Edits to a helical minibinder against a TIGR02449 family protein

The starting design was a 94-residue minibinder that laid two helices along a helical stretch of its target, a TIGR02449 family protein from Gammaproteobacteria.

Target: MESKGTEHLEQQVDALIERYNELRDENRQLRSSQDQLEGERKKLLEKNEMATAKIEAMISRLKSMESSNG

Starting design: SETPAERLRRKQRTLRAILRETERAADAIWASIDALEAAVDAVDAAGEHAHGEDDRRRVLRAIRLLIRILESLKRVVKLQTQATAEAPERVFNS

The predicted pose of the binder on its target:
Amino acid sequence: MESKGTEHLEQQVDALIERYNELRDENRQLRSSQDQLEGERKKLLEKNEMATAKIEAMISRLKSMESSNG
Amino acid sequence: SETPAERLRRKQRTLRAILRETERAADAIWASIDALEAAVDAVDAAGEHAHGEDDRRRVLRAIRLLIRILESLKRVVKLQTQATAEAPERVFNS
Repeated sequence: MESKGTEHLEQQVDALIERYNELRDENRQLRSSQDQLEGERKKLLEKNEMATAKIEAMISRLKSMESSNG
Repeated sequence: SETPAERLRRKQRTLRAILRETERAADAIWASIDALEAAVDAVDAAGEHAHGEDDRRRVLRAIRLLIRILESLKRVVKLQTQATAEAPERVFNS
């Protein structure tokens, strides 16, 4: 009972739905990748703060020797 | 004509490459920290011997150079924060 025009319209709607699903999946993948990059960056920030603290401790230790040696 | 999604993907590849280089630099800084800790221990153990003050100043100079390198690295990581936060909003909301 479907005319040729009705079948063509149904095919166009199906193609649009397929394209929408593809774009949604791509968006999800991009968001997941972004979250991973942010997590890795945060770990590096923590590592750099620990390095700063270590260097400051070494400087303090050397300064105490300077005071002792005059 | 690059789409917003394609632009974000390209930016993510660039940011990942920069992050990898930044991690390698951090590892080298930590290796230098280990070596300098040993040098500080040696200066401490030498105490008031004839070369102690010269050695202390030399080690302190090396540490001061290392902290300048670390501060540069921290700036690079901070700039990555801004790039990471701003670009995705258009793609995710469209």

The binder's first helix ran from target Glu26 to Met65, and its second ran back alongside, mixing hydrophobic packing with salt bridges. All structures and outcomes here were computed, not measured. Each mutant was built on the current lead, initially this design, and edited positions always belong to the binder.

1. p.Leu70Met/p.Lys74Arg. Leu70 had packed against target Asn48, Ala51 and Thr52, while Lys74 bonded to target Glu49 and Thr52. Under these edits, predicted affinity went down. Met70 traded target Asn48 for Ile55, and Arg74 kept the hydrogen bond but lost the salt bridge, suggesting that equal charge did not ensure equal fit.

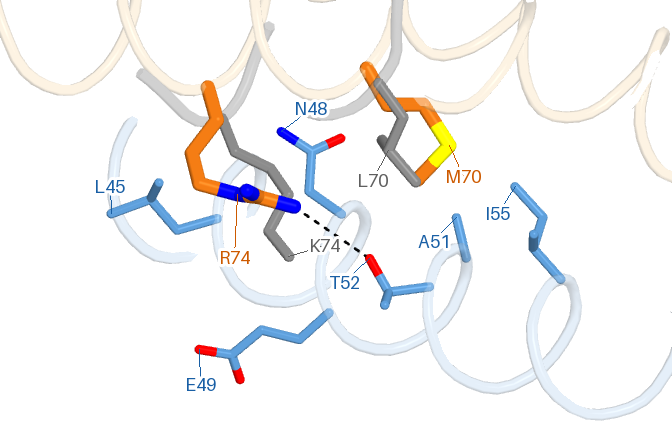
p.Leu70Met/p.Lys74Arg near target Asn48, Glu49, Thr52 and Ile55, with old side chains gray, new ones orange and target residues blue. In every panel, a dashed line is a polar contact in that particular model; the text goes by what most predictions agree on, which may be fewer bonds.

2. p.Gln12Arg/p.Asp41Gln/p.Leu70Val. Gln12 had hydrogen-bonded to target Gln34 and the Leu30 backbone, Asp41 had paired with target Arg61, and Leu70 lay against target Ala51. The combination was predicted to strongly disfavor complex formation. No reliable binding arrangement emerged, leaving no contacts from which to assign blame.

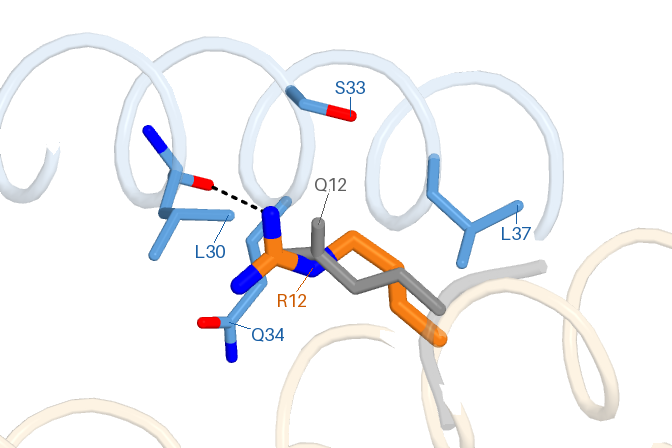
p.Gln12Arg near target Leu30, Gln34 and Leu37.

3. p.Leu8Arg/p.Arg9Gln/p.Leu66Gly. Leu8 and Arg9 had rested on target Leu30, Arg9 also pairing with target Glu26, and Leu66 had met target Ile55. The mutant was expected to lose affinity. Arg8 still reached Leu30, but Gln9 offered Glu26 only a hydrogen bond and Gly66 made no lasting contact. Glycine may also have destabilized the helix.

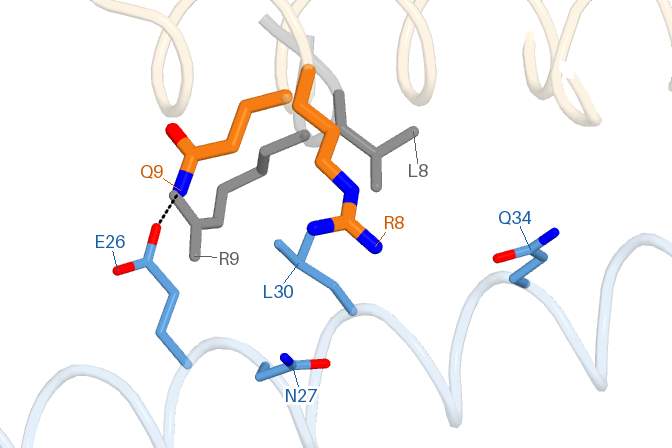
p.Arg9Gln/p.Leu8Arg near target Glu26 and Leu30.

4. p.Leu8Val/p.Arg16Ser/p.Leu73Phe. Leu8 had touched target Leu30, Arg16 lay on target Leu37, and Leu73 grazed target Asn48. Grafting these edits onto the current lead loosened its modelled grip. Val8 kept its contact, Phe73 added nothing, and Ser16 scarcely reached Leu37, perhaps too short to replace arginine's hydrocarbon stem.

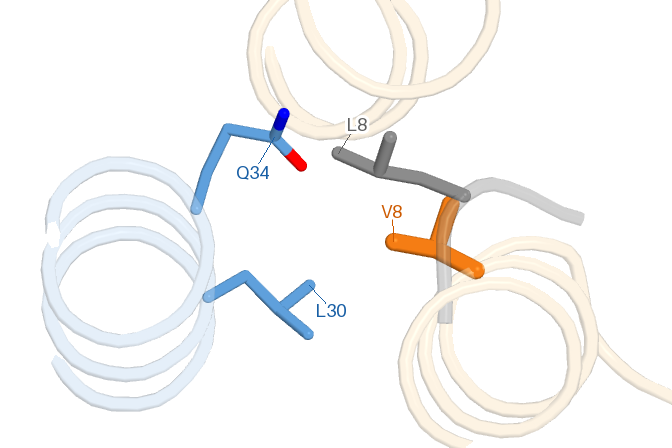
p.Leu8Val near target Leu30 and Gln34.

5. p.Glu23Lys/p.Asp41Gln. Glu23 had packed on target Leu44 near the like-charged target Glu40, and Asp41 had formed a salt bridge with target Arg61. Predicted engagement remained steady, and the lead was kept. Both new residues only brushed the target. Relieved repulsion may have offset the lost bridge, or neither mattered much.

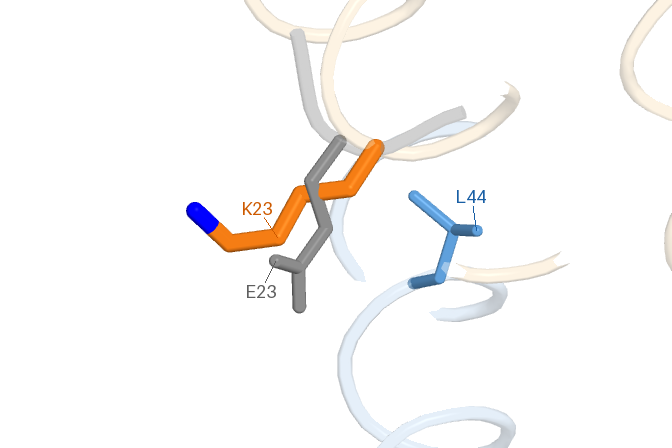
p.Glu23Lys near target Leu44.

6. p.Asp41Trp/p.Ile67Trp. Asp41 had paired with target Arg61, and Ile67 had rested against target Ile55. Under these edits, computed affinity held steady, and neither was retained. Trp67 still met Ile55, while Trp41 found no stable partner. Both sites apparently had room for bulk without rewarding it.

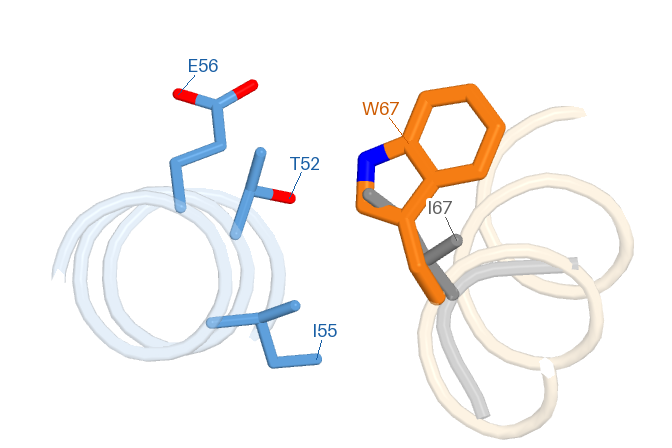
p.Ile67Trp near target Thr52, Ile55 and Glu56.

7. p.Glu23Asp/p.Val59Ile. Glu23 had sat by target Glu40 and Leu44, and Val59 had skimmed target Leu62. The pair was predicted to leave complex formation essentially unaffected and was not kept. Asp23 paired with target Lys47 and Ile59 packed on Leu62, but binder Val40 lost target Met58, possibly cancelling those gains.

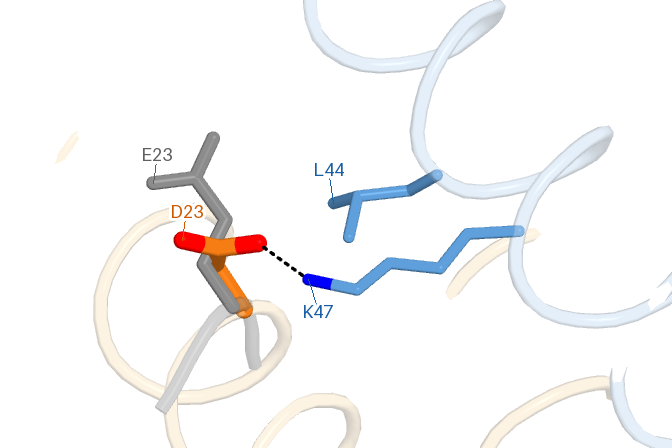
p.Glu23Asp near target Leu44 and Lys47.

8. p.Arg16Tyr/p.Glu23Gln. Arg16 had leaned on target Leu37, and Glu23 on target Leu44. The mutant was expected to roughly match the current lead's affinity, and the lead stayed. Tyr16 kept Leu37 and hydrogen-bonded to target Gln36 and the Ser33 backbone, while Gln23 made only glancing contact. The new bonds may merely have replaced bonds to water.

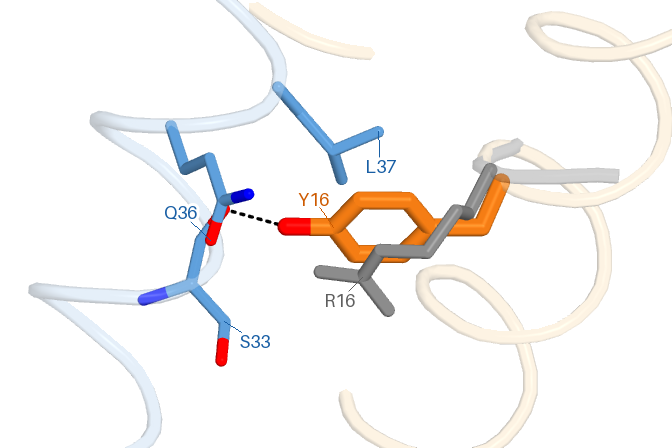
p.Arg16Tyr near target Ser33, Gln36 and Leu37.

9. p.Glu37Val/p.Lys74Arg. Glu37 had paired with target Lys54 and packed on Met58, while Lys74 bonded to target Glu49 and Thr52. Adding these edits greatly loosened the predicted grip. Val37 kept only Met58, Arg74 lost both bonds, and binder Trp30 came off Lys54. Losing charge pairs on both helices probably contributed.

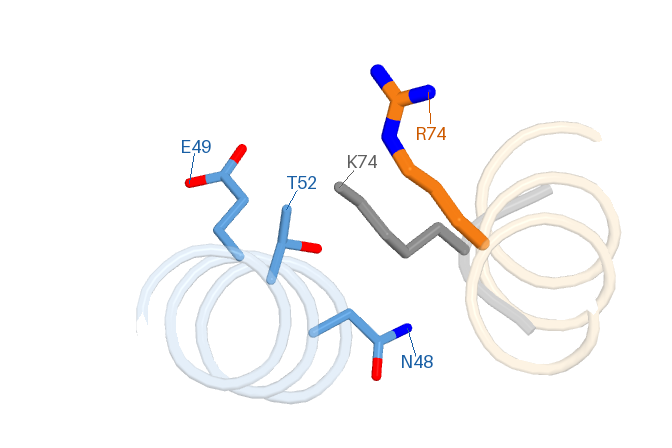
p.Lys74Arg near target Asn48, Glu49 and Thr52.

10. p.Glu37Phe/p.Val40Met/p.Leu70His. Glu37 had paired with target Lys54, Val40 lay against target Met58, Arg61 and Leu62, and Leu70 against target Ala51. Modelled engagement faded sharply. Phe37 packed on Lys54 without a salt bridge, Met40 lost Arg61, and His70 held no consistent contact. Ring packing seemingly could not make up for these losses.

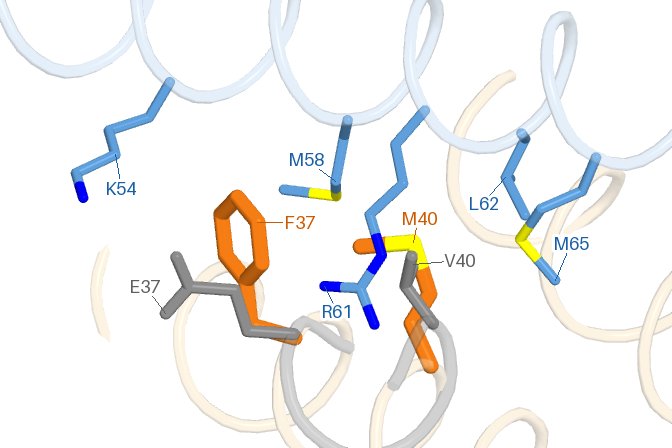
p.Val40Met/p.Glu37Phe near target Lys54, Met58, Arg61 and Leu62.

11. p.Thr22Leu/p.Val40Ile. Thr22 had touched target Leu44, and Val40 had met target Met58, Arg61 and Leu62. Under these edits, predicted affinity went up, and the mutant became the current lead. Leu22 only grazed Leu44, whereas Ile40 kept valine's partners and added target Met65. Its extra carbon plausibly filled that largely hydrophobic patch, though neither edit was tried alone.

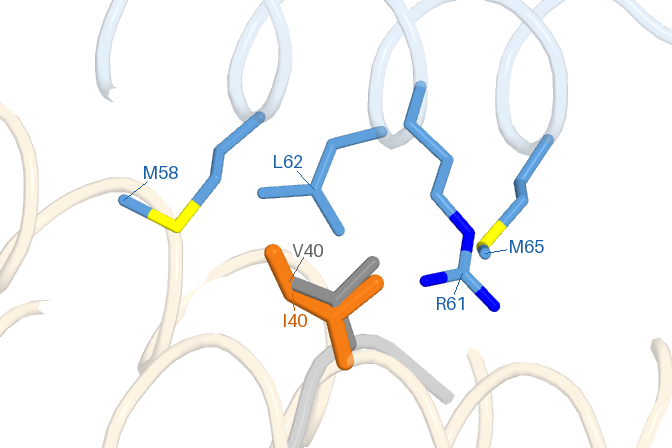
p.Val40Ile near target Met58, Arg61, Leu62 and Met65.

12. p.Leu8Pro/p.Glu37Lys/p.Ile40Phe. Leu8 had covered target Leu30, Glu37 had paired with target Lys54, and Ile40 occupied the patch around target Leu62. The combination was predicted to heavily disfavor complex formation. The mutant could not be placed with confidence. Proline could have broken the helix, lysine repelled Lys54, or phenylalanine crowded the patch.

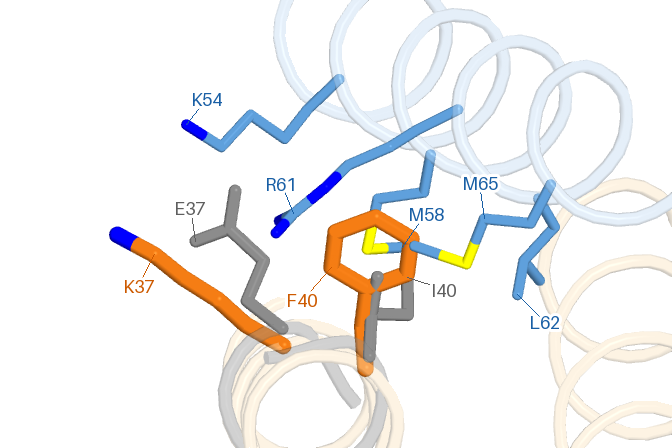
p.Ile40Phe/p.Glu37Lys, laid onto the earlier design's pose, near target Lys54, Met58 and Leu62.

13. p.Asp41Asn/p.Gln80Asn/p.Thr84Ala. Asp41 had paired with target Arg61, Gln80 had brushed target Arg41, and Thr84 had hydrogen-bonded to target Gln34 and Arg41. The mutant was expected to gain affinity and became the current lead. Asn41 hydrogen-bonded to Arg61, Asn80 bonded to target Asn48, and Ala84 packed on target Leu44. The second helix's contacts moved toward the target's C-terminus, bringing binder Leu70 onto target Ile55, Met58 and Ile59. That more hydrophobic seat may explain the gain, which no single edit could claim.

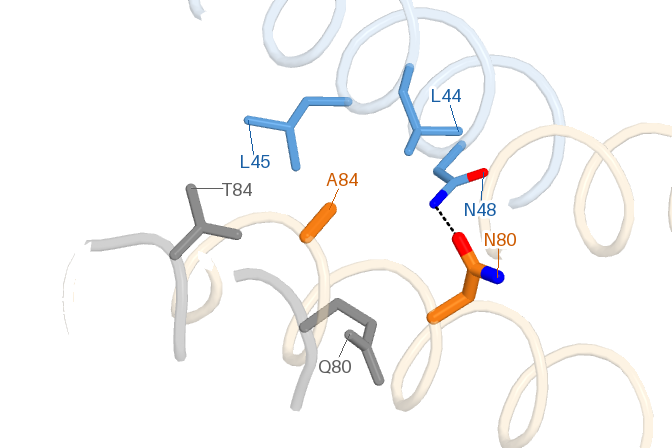
p.Thr84Ala/p.Gln80Asn near target Leu44, Leu45 and Asn48, with the old binder laid onto the new pose.

14. p.Leu70Asn/p.Asn80Gln. Leu70 had sat on target Ile55, Met58 and Ile59, and Asn80 had bonded to target Asn48. Grafting these edits onto the current lead weakened its computed grip. The binder shifted, Asn70 hydrogen-bonded to target Thr52 and the Asn48 backbone, and Gln80 only skimmed target Arg41. Polar bonds were apparently a poor exchange for leucine's packing.

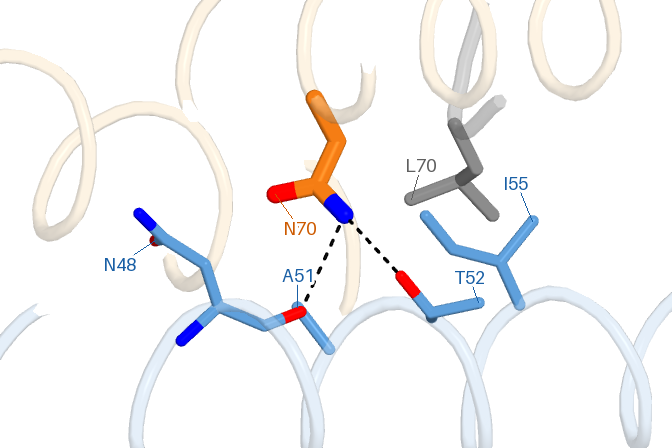
p.Leu70Asn near target Asn48, Thr52 and Ile55, with the old binder laid onto the new pose.

15. p.Arg9Ser/p.Leu70Val. Arg9 had bonded to target Gln29 and packed on Leu30, while Leu70 covered the patch around target Ile55. Predicted engagement faded. The pose moved, Ser9 hardly reached Leu30, and Val70 just brushed target Asn48, Thr52 and Ile55. Both replacements were probably too short.

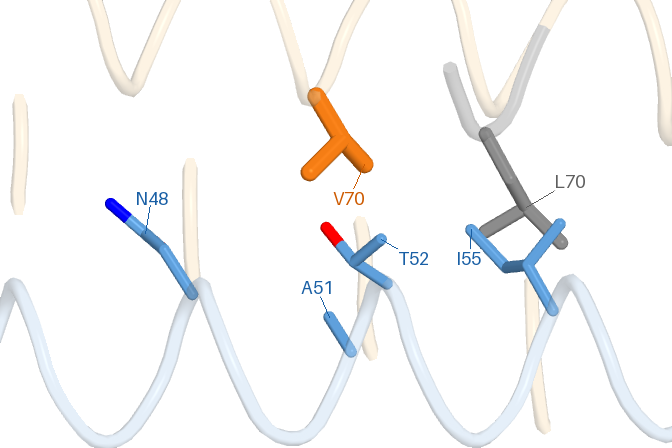
p.Leu70Val near target Asn48, Thr52 and Ile55, with the old binder laid onto the new pose.

16. p.Arg9Lys/p.Arg56Phe/p.Leu73Tyr. Arg9 had hydrogen-bonded to target Gln29, Arg56 to the target Asn69 backbone, and Leu73 had packed on target Ile55. Under these edits, predicted affinity fell steeply. In a shifted pose, Lys9, Phe56 and Tyr73 lay against target Leu30, Leu62 and Asn48 respectively. Losing hydrogen bonds at both ends of the interface may have unseated the binder.

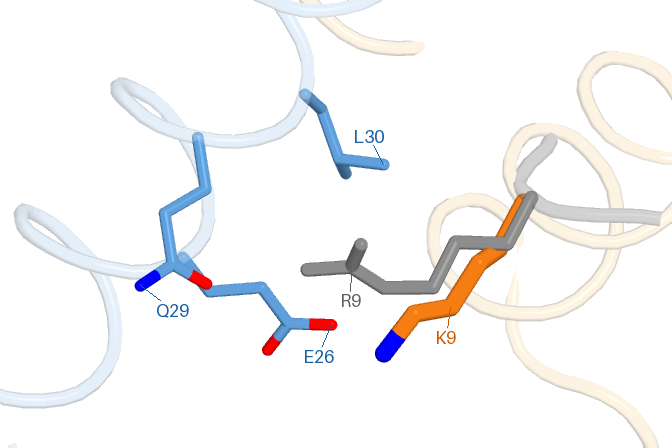
p.Arg9Lys near target Glu26, Gln29 and Leu30.

17. p.Ile67Leu/p.Phe92Leu. Ile67 had packed on target Leu62, and Phe92 had grazed target Gln34. The pair was predicted to disfavor complex formation. The binder shifted, placing Leu67 on target Ile55 and Leu92 on target Asn27 and Arg31. Binder Ile40 and Val43 lost target Met65, a possible cost, though the contacts did not explain the movement.

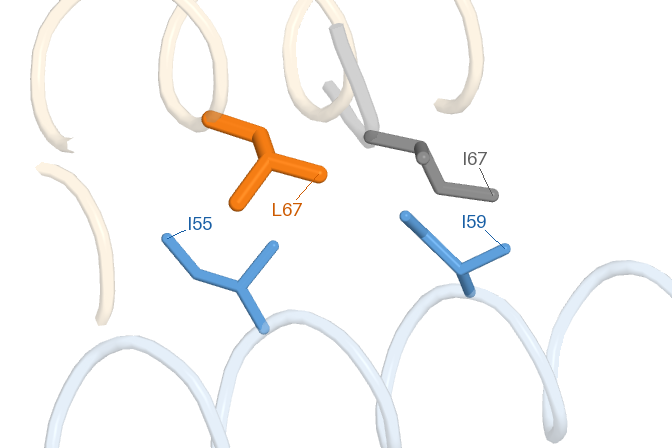
p.Ile67Leu near target Ile55 and Ile59, with the old binder laid onto the new pose.

The best design overall was mutant 13, carrying p.Thr22Leu/p.Val40Ile/p.Asp41Asn/p.Gln80Asn/p.Thr84Ala. It was predicted to bind far better than the starting design, with a confidently modelled interface.

Final design: SETPAERLRRKQRTLRAILRELERAADAIWASIDALEAAINAVDAAGEHAHGEDDRRRVLRAIRLLIRILESLKRVVKLNTQAAAEAPERVFNS

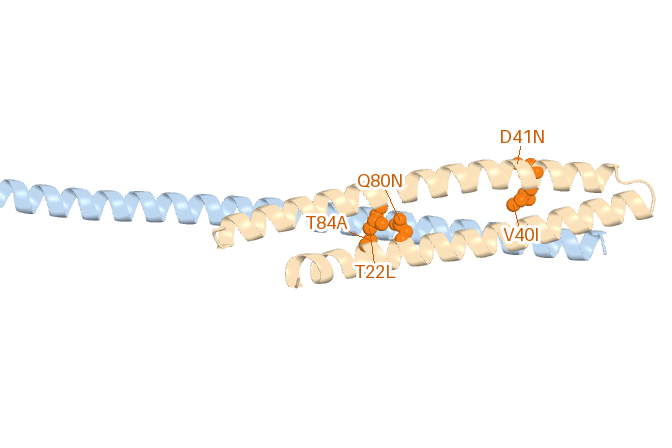
The whole final complex, with the target pale blue, the binder pale orange and side chains differing from the start as orange spheres.

The predictions favored medium-sized aliphatic side chains along the target's hydrophobic stripe: binder Ile40 against target Met58, Leu62 and Met65, and binder Leu70 against target Ile55, Met58 and Ile59. Binder Trp30 and Ile33, never edited, covered the area around target Ala51 and Lys54. The favored polar partners were binder Glu37 for target Lys54, Arg9 for target Gln29, and Lys74 for target Glu56. Small residues at binder 80 and 84, asparagine and alanine, appeared to suit target Asn48 and Leu44, while binder 23 and 41 tolerated varied chemistry.

Because edits always came in groups, the cautions rested on recurring patterns. The predictions argued most strongly against removing the acid at binder 37, and also against replacing Leu8, Arg9, Leu70 or Lys74, putting aromatics at 73, or going beyond isoleucine's size at 40. New contacts alone did not ensure better predicted binding.